The starting design is an antibody Fv modelled against the low molecular weight protein arginine phosphatase of Clostridioides mangenotii. Its heavy chain (HC) lies mainly against helices, and its light chain (LC) mainly against loops.

Starting Fv: VH: EVQLVQSGAEVKKPGSSVKVSCKASGGTSVIYYNSWVRQAPGQGLEWMGGIIPILGILNYAQKFQGRVTITADESTSTAYMELSSLRSEDTAVYYCARMVLIALREGKKGGSWGQGTLVTVSS VL: NFMLTQPHSVSESPGKTVTISCTRSSGSDGGFLMYWYQQRPGSAPTTVIYRNDKRASGVPDRFSGSIDSSSNSASLTISGLKTEDEADYYCQSFDYHIYVKVFGGGTKLTVL

Target: MLNLNILVVCTGNTCRSPMAERLLKEAIKDSGKNIKNYNVYSAGLSTANGMKASGNSIQILKENNIDLSDHNSTELTENLLNKSDLVLTMTRTHKNFLVEALPNCANKVYTFRGFAELGERDISDPFGGDLEIYRNTYNEIKESVDKIVEKI

Predicted starting complex, target first:
Amino acid sequence: MLNLNILVVCTGNTCRSPMAERLLKEAIKDSGKNIKNYNVYSAGLSTANGMKASGNSIQILKENNIDLSDHNSTELTENLLNKSDLVLTMTRTHKNFLVEALPNCANKVYTFRGFAELGERDISDPFGGDLEIYRNTYNEIKESVDKIVEKI
Amino acid sequence: EVQLVQSGAEVKKPGSSVKVSCKASGGTSVIYYNSWVRQAPGQGLEWMGGIIPILGILNYAQKFQGRVTITADESTSTAYMELSSLRSEDTAVYYCARMVLIALREGKKGGSWGQGTLVTVSS
Amino acid sequence: NFMLTQPHSVSESPGKTVTISCTRSSGSDGGFLMYWYQQRPGSAPTTVIYRNDKRASGVPDRFSGSIDSSSNSASLTISGLKTEDEADYYCQSFDYHIYVKVFGGGTKLTVL
């Protein structure tokens, strides 16, 4: 394919996957790769369209010079899964959901850390936590993103 | 679109237990959150807890923690709620409800309610 | 730990439009999911609106749901009111991170 469609998935598309989407976009741009060859987007397994990113996610990315304030959540659909070439889930539970719901997508679905070859440990859920808990989740995502860019 | 049929009304003495069943028919390729909600006479809806067996998720409302047990038998498509140490205040209609968590296809996302099970706790 | 507040009752004439509000006691980081249920006397509840603004199967398009994130509120709007719309209406919010439901106290709709 001329363009690689990369979908990042969490439950709500408000806490983790918006950060992961934007961090991956920035890392692709910073790597010297041609950003026009990549489409990176995110969606939630149980959400509504048009919800904002969490205030703590916006704040953490702002501290790292990334504006997340105009993020709008997207509901995951079969169409979005089918058009994606690579699907990266925040957790093993998310991956298992997708494989059970659409088994023919299994060969393109990976955990975020698993695709990064950093083991199968989940990206921690910061929901209900303070800014420091969100910073820990950011660091987990960032470590994985740097490895993911090397493989795409 | 899925139909939920609950077990019949029960009359119980204080201190005993009740187990209400909820059998589902229909529905495919949908992951449901199966919850129990009660309604005392003249009162509103009160969430008791819920289960997604396939994901190992089981949560109870704090008010019922220690008295309620929610289980599911996937081979019979039946969920159960058991409430122990019954009091007169537990007199209510008990509903099972399914809320759709994941359905990747349109038209299957509204969920369902059972018909309700009256549990009367009296001396 | 939040509460949902609904008016205890609302009334309106047939053919008119009514809006039932539902306000969260605190905001939700990233937004919230709201559901609306109708309950007629002696019957189980039925779903009217799911995930903020989607109508359940068989629900007439005169029913609509909306969210106002700036006020932490949701609304159920019923246009072209019919006498059969007279019922109790409950809002319910769902916390998808920990799978917890919270119900509002309910609103009795009278069609006069």

Numbering is sequential along each chain, and residues without an HC or LC tag are the target's. HC I31, HC L55 and HC I102 gather around F97, while HC R105 pairs with E78. LC R51 and LC K54 form salt bridges with E75, and CDR-L3 touches T11, G12, T14 and F127. All structures and outcomes here are computed predictions, not assay measurements.

## Design 1

LC Y96→F, in CDR-L3, ranks about level with the start and is not kept. The ring still rests on T11 and G12, but its hydrogen bond to T14 goes with the hydroxyl, suggesting that bond adds little.

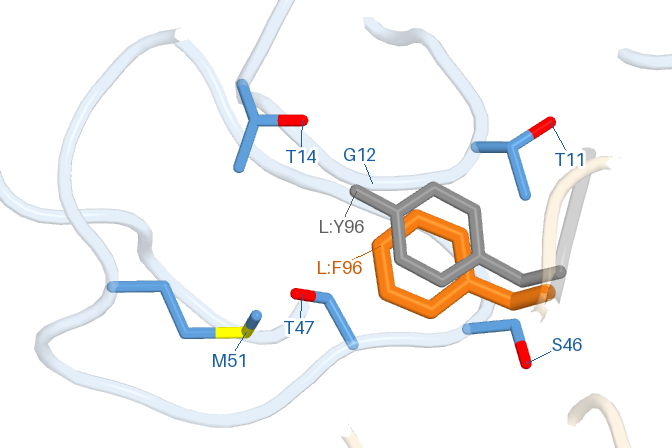
LC Y96→F, old side chain gray and new orange, with target residues including T11, G12 and T14 in blue. Dashes in these pictures mark polar contacts in a single prediction; the description keeps to bonds found in a majority of the models.

## Design 2

With HC L104→R / LC R51→N, the modelled interface deteriorates. In CDR-H3, arginine gains a salt bridge to E78 but gives up leucine's backbone hydrogen bond there and its packing against L76 and L102. HC R105 loses its own E78 bridge. In CDR-L2, asparagine reduces the E75 salt bridge to a hydrogen bond. Either swap could be responsible.

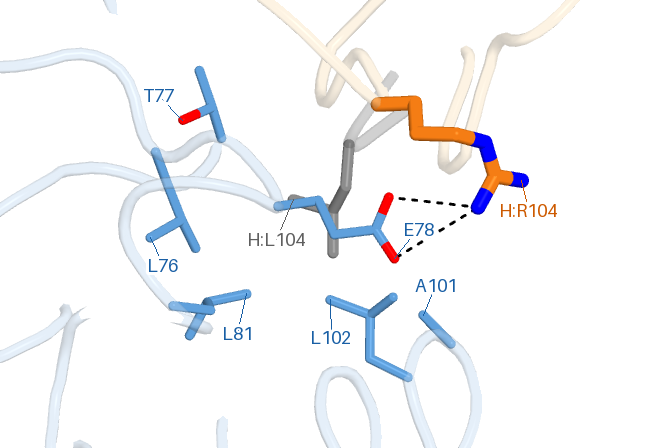
HC L104→R beside target L76, E78 and L102.

## Design 3

LC F32→Y, in CDR-L1, ranks higher and becomes the running best. Either ring only grazes M51, and LC D29 loses a hydrogen bond to Y134, so the contacts do not explain the gain.

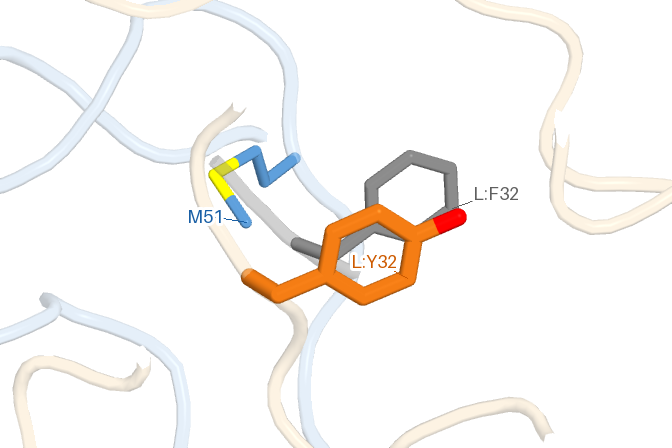
LC F32→Y near target M51.

## Design 4

HC V30→R / HC I102→T is predicted to strengthen binding, and both swaps carry forward. In CDR-H1, arginine forms a salt bridge with E100 where valine had no lasting partner. In CDR-H3, threonine keeps the F97 contact and replaces packing against L45 with a hydrogen bond to its backbone. Both offer plausible gains, even as HC L104 and HC R105 lose their polar links to E78.

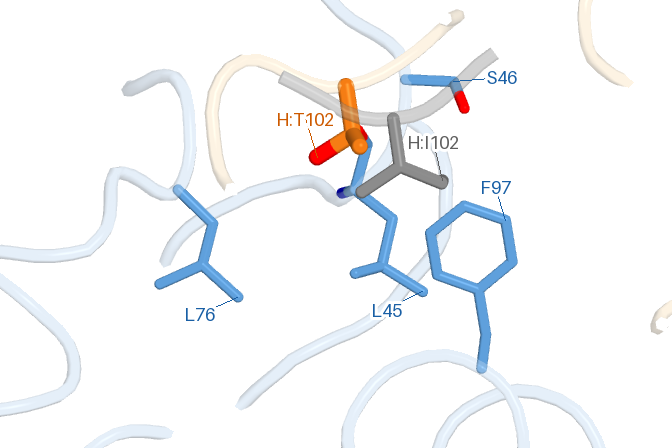
HC I102→T among target L45, S46, L76 and F97.

## Design 5

The modelled interface improves with HC G56→E / LC Y96→F, making this the running best. Glutamate lets a previously idle CDR-H2 position pair with R92 and lean on T93. Phenylalanine again drops the T14 hydrogen bond. Since that swap was neutral alone, glutamate is the likelier contributor, although the background has changed.

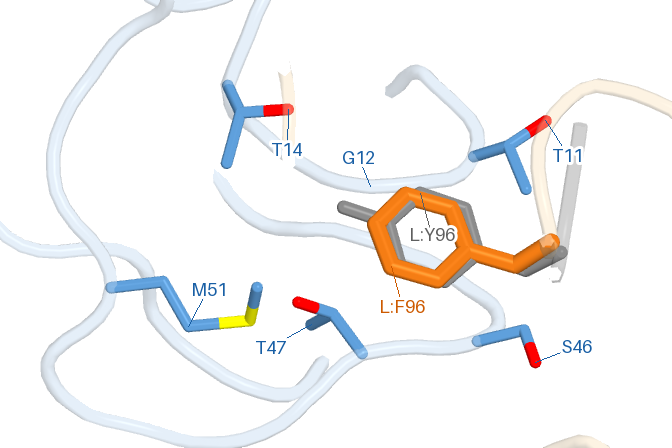
LC Y96→F near target T11, G12, T14 and M51.

## Design 6

HC I54→Q / LC G31→E ranks far lower than the running best. In CDR-H2, isoleucine sat against N96, F97 and E100; glutamine holds none of them, and nearby HC E56 loses R92 and T93. The CDR-L1 glutamate gains a hydrogen bond to T14. A loosened CDR-H2 may explain the drop, but neither swap is tested alone.

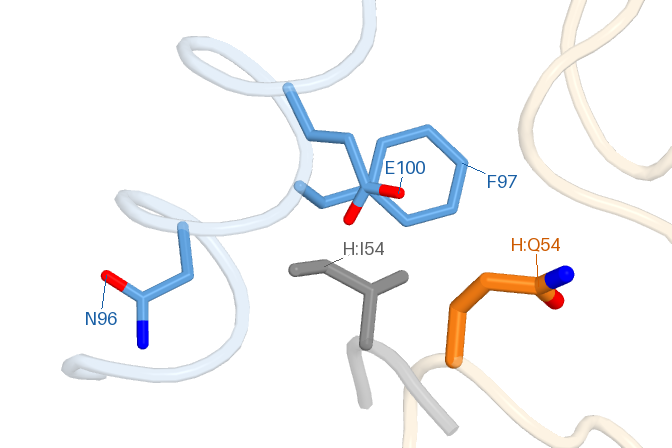
HC I54→Q with target N96, F97 and E100.

## Design 7

The predicted effect of HC I54→H / LC L33→I is strongly negative. Histidine also loses the helix contacts, and HC E56 again disengages. The CDR-L1 isoleucine keeps T47 and A48 and adds M51. The repeated pattern suggests that an aliphatic side chain at HC 54 helps seat its loop.

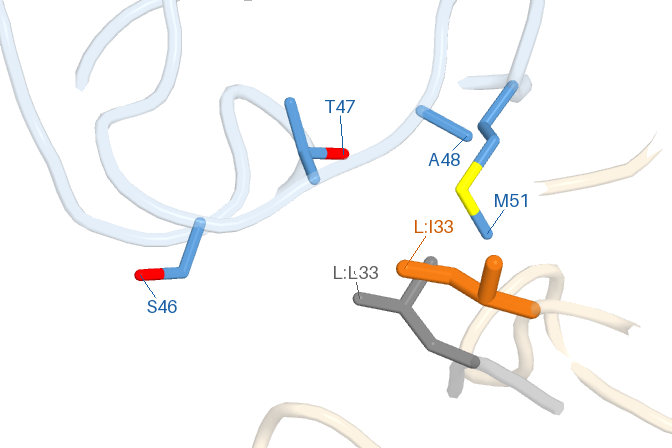
LC L33→I beside target T47, A48 and M51.

## Design 8

HC I31→N / LC G30→L makes the modelled interaction much weaker. In CDR-H1, polar asparagine retains F97 but loses isoleucine's contacts with E100 and A101. In CDR-L1, glycine's backbone hydrogen bond to T14 disappears, perhaps because leucine cannot adopt the same close fit.

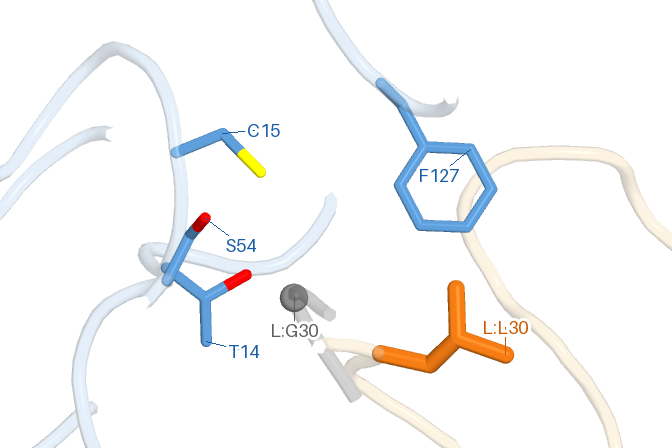
LC G30→L with target T14, C15, S54 and F127.

## Design 9

HC T102→S / HC G111→V, both in CDR-H3, ranks lower. Serine preserves the L45 hydrogen bond and F97 contact, and HC 111 has no steady partner before or after. The losses lie in CDR-H2, where HC I54 leaves N96 and F97 and the R92 bridge breaks, so the effect may be indirect.

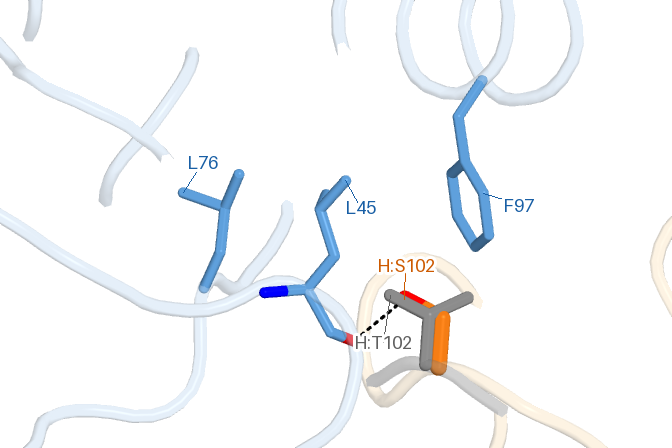
HC T102→S near target L45, L76 and F97.

## Design 10

With HC I31→W / LC D29→T, the modelled interface deteriorates sharply. Tryptophan touches the same residues as isoleucine, but HC L55 comes off T93 and F97, possibly through crowding. In CDR-L1, threonine loses aspartate's hydrogen bonds to S54, G55 and N56.

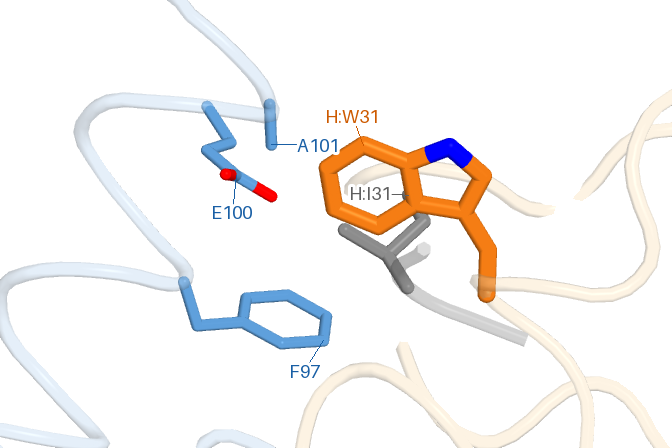
HC I31→W against target F97, E100 and A101.

## Design 11

LC R51→L / LC Y99→N is predicted to weaken binding. Leucine can make neither arginine's salt bridge to E75 nor its hydrogen bond to the T47 backbone. The CDR-L3 swap removes only a glancing contact with T11, so the lost charge is a plausible, unproven cause.

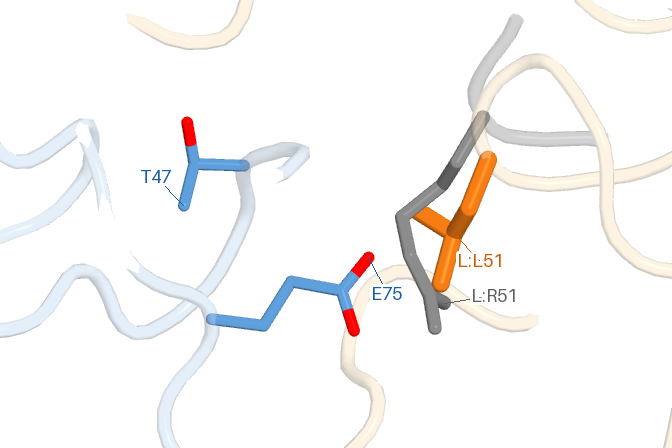
LC R51→L with target T47 and E75.

## Design 12

HC R30→K / LC D29→I leaves the ranking essentially unchanged, and the running best stands. Lysine lies against E100 without the salt bridge, and isoleucine abandons the hydrogen bonds to S54, G55 and N56. Those bonds may be dispensable, or offset by new contacts such as a backbone hydrogen bond between HC L104 and L76.

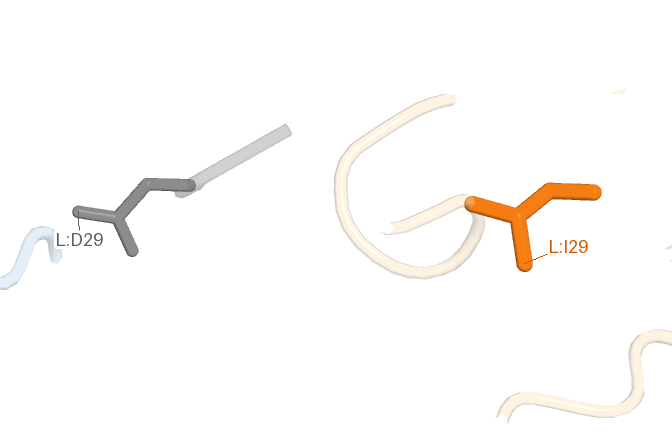
LC D29→I, with the old binder laid onto the new pose and no target residue close enough to draw.

## Design 13

HC T102→L has a negative predicted effect. Leucine touches F97 and L76 but has no hydroxyl for the L45 backbone, and neighbouring HC L101 loses its backbone hydrogen bond to S46. A small hydrogen-bonding side chain appears to suit this spot better than extra hydrophobic bulk.

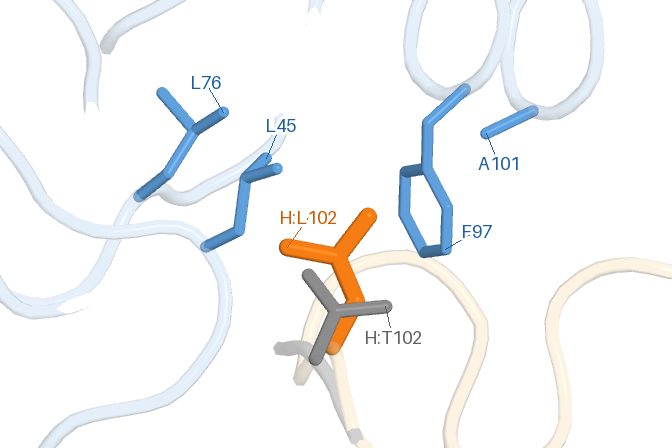
HC T102→L among target L45, L76, F97 and A101.

## Design 14

The modelled interaction gets weaker with LC G31→V / LC F94→S. Valine adds packing against T14 and M51, while the CDR-L3 serine loses a faint S46 contact. LC D29 lets go of S54 and G55, but design 12 tolerates that loss, so the contacts give no clear explanation.

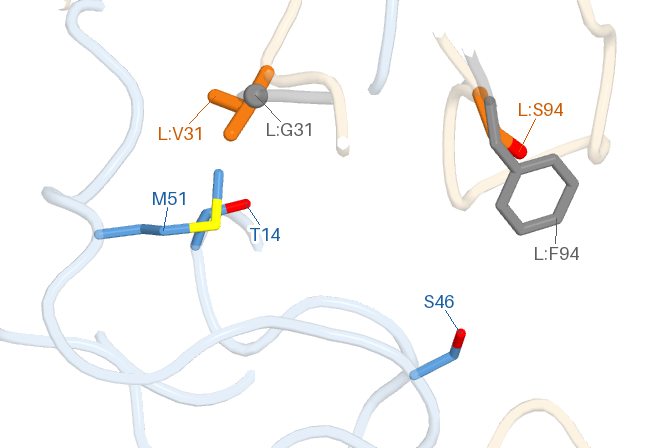
LC G31→V / LC F94→S near target T14, S46 and M51.

## What the predictions favor

Design 5 is the overall best, ranking far above the start with a confidently predicted interface. It carries HC V30→R / HC G56→E / HC I102→T / LC F32→Y / LC Y96→F.

Final Fv: VH: EVQLVQSGAEVKKPGSSVKVSCKASGGTSRIYYNSWVRQAPGQGLEWMGGIIPILEILNYAQKFQGRVTITADESTSTAYMELSSLRSEDTAVYYCARMVLTALREGKKGGSWGQGTLVTVSS VL: NFMLTQPHSVSESPGKTVTISCTRSSGSDGGYLMYWYQQRPGSAPTTVIYRNDKRASGVPDRFSGSIDSSSNSASLTISGLKTEDEADYYCQSFDFHIYVKVFGGGTKLTVL

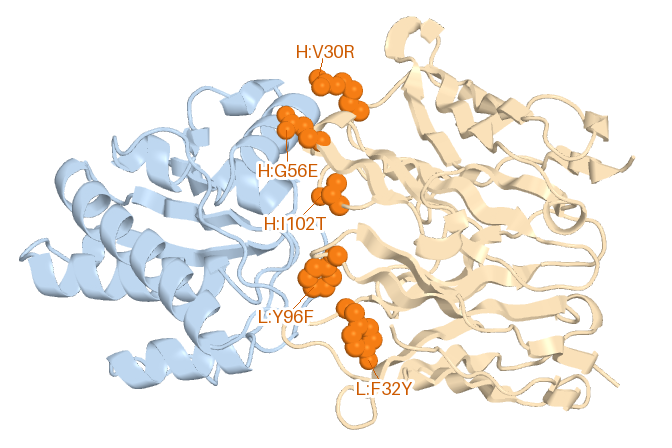
The final complex, target pale blue and binder pale orange, with side chains changed from the start as orange spheres.

The predictions favor aliphatic side chains at HC 31, HC 54 and HC 55 around F97, with threonine at HC 102 reaching the L45 backbone. Complementary charges surround this patch: a basic HC 30 by E100, an acidic HC 56 by R92, and basic LC 51 and LC 54 by E75. Tyrosine is preferred to phenylalanine at LC 32, while either ring serves at LC 96.

Avoid leucine at HC 102. On the less certain evidence of paired swaps, also avoid polar residues at HC 54, polar or bulky ones at HC 31, removing the LC 51 charge, and replacing the glycines at LC 30 and LC 31.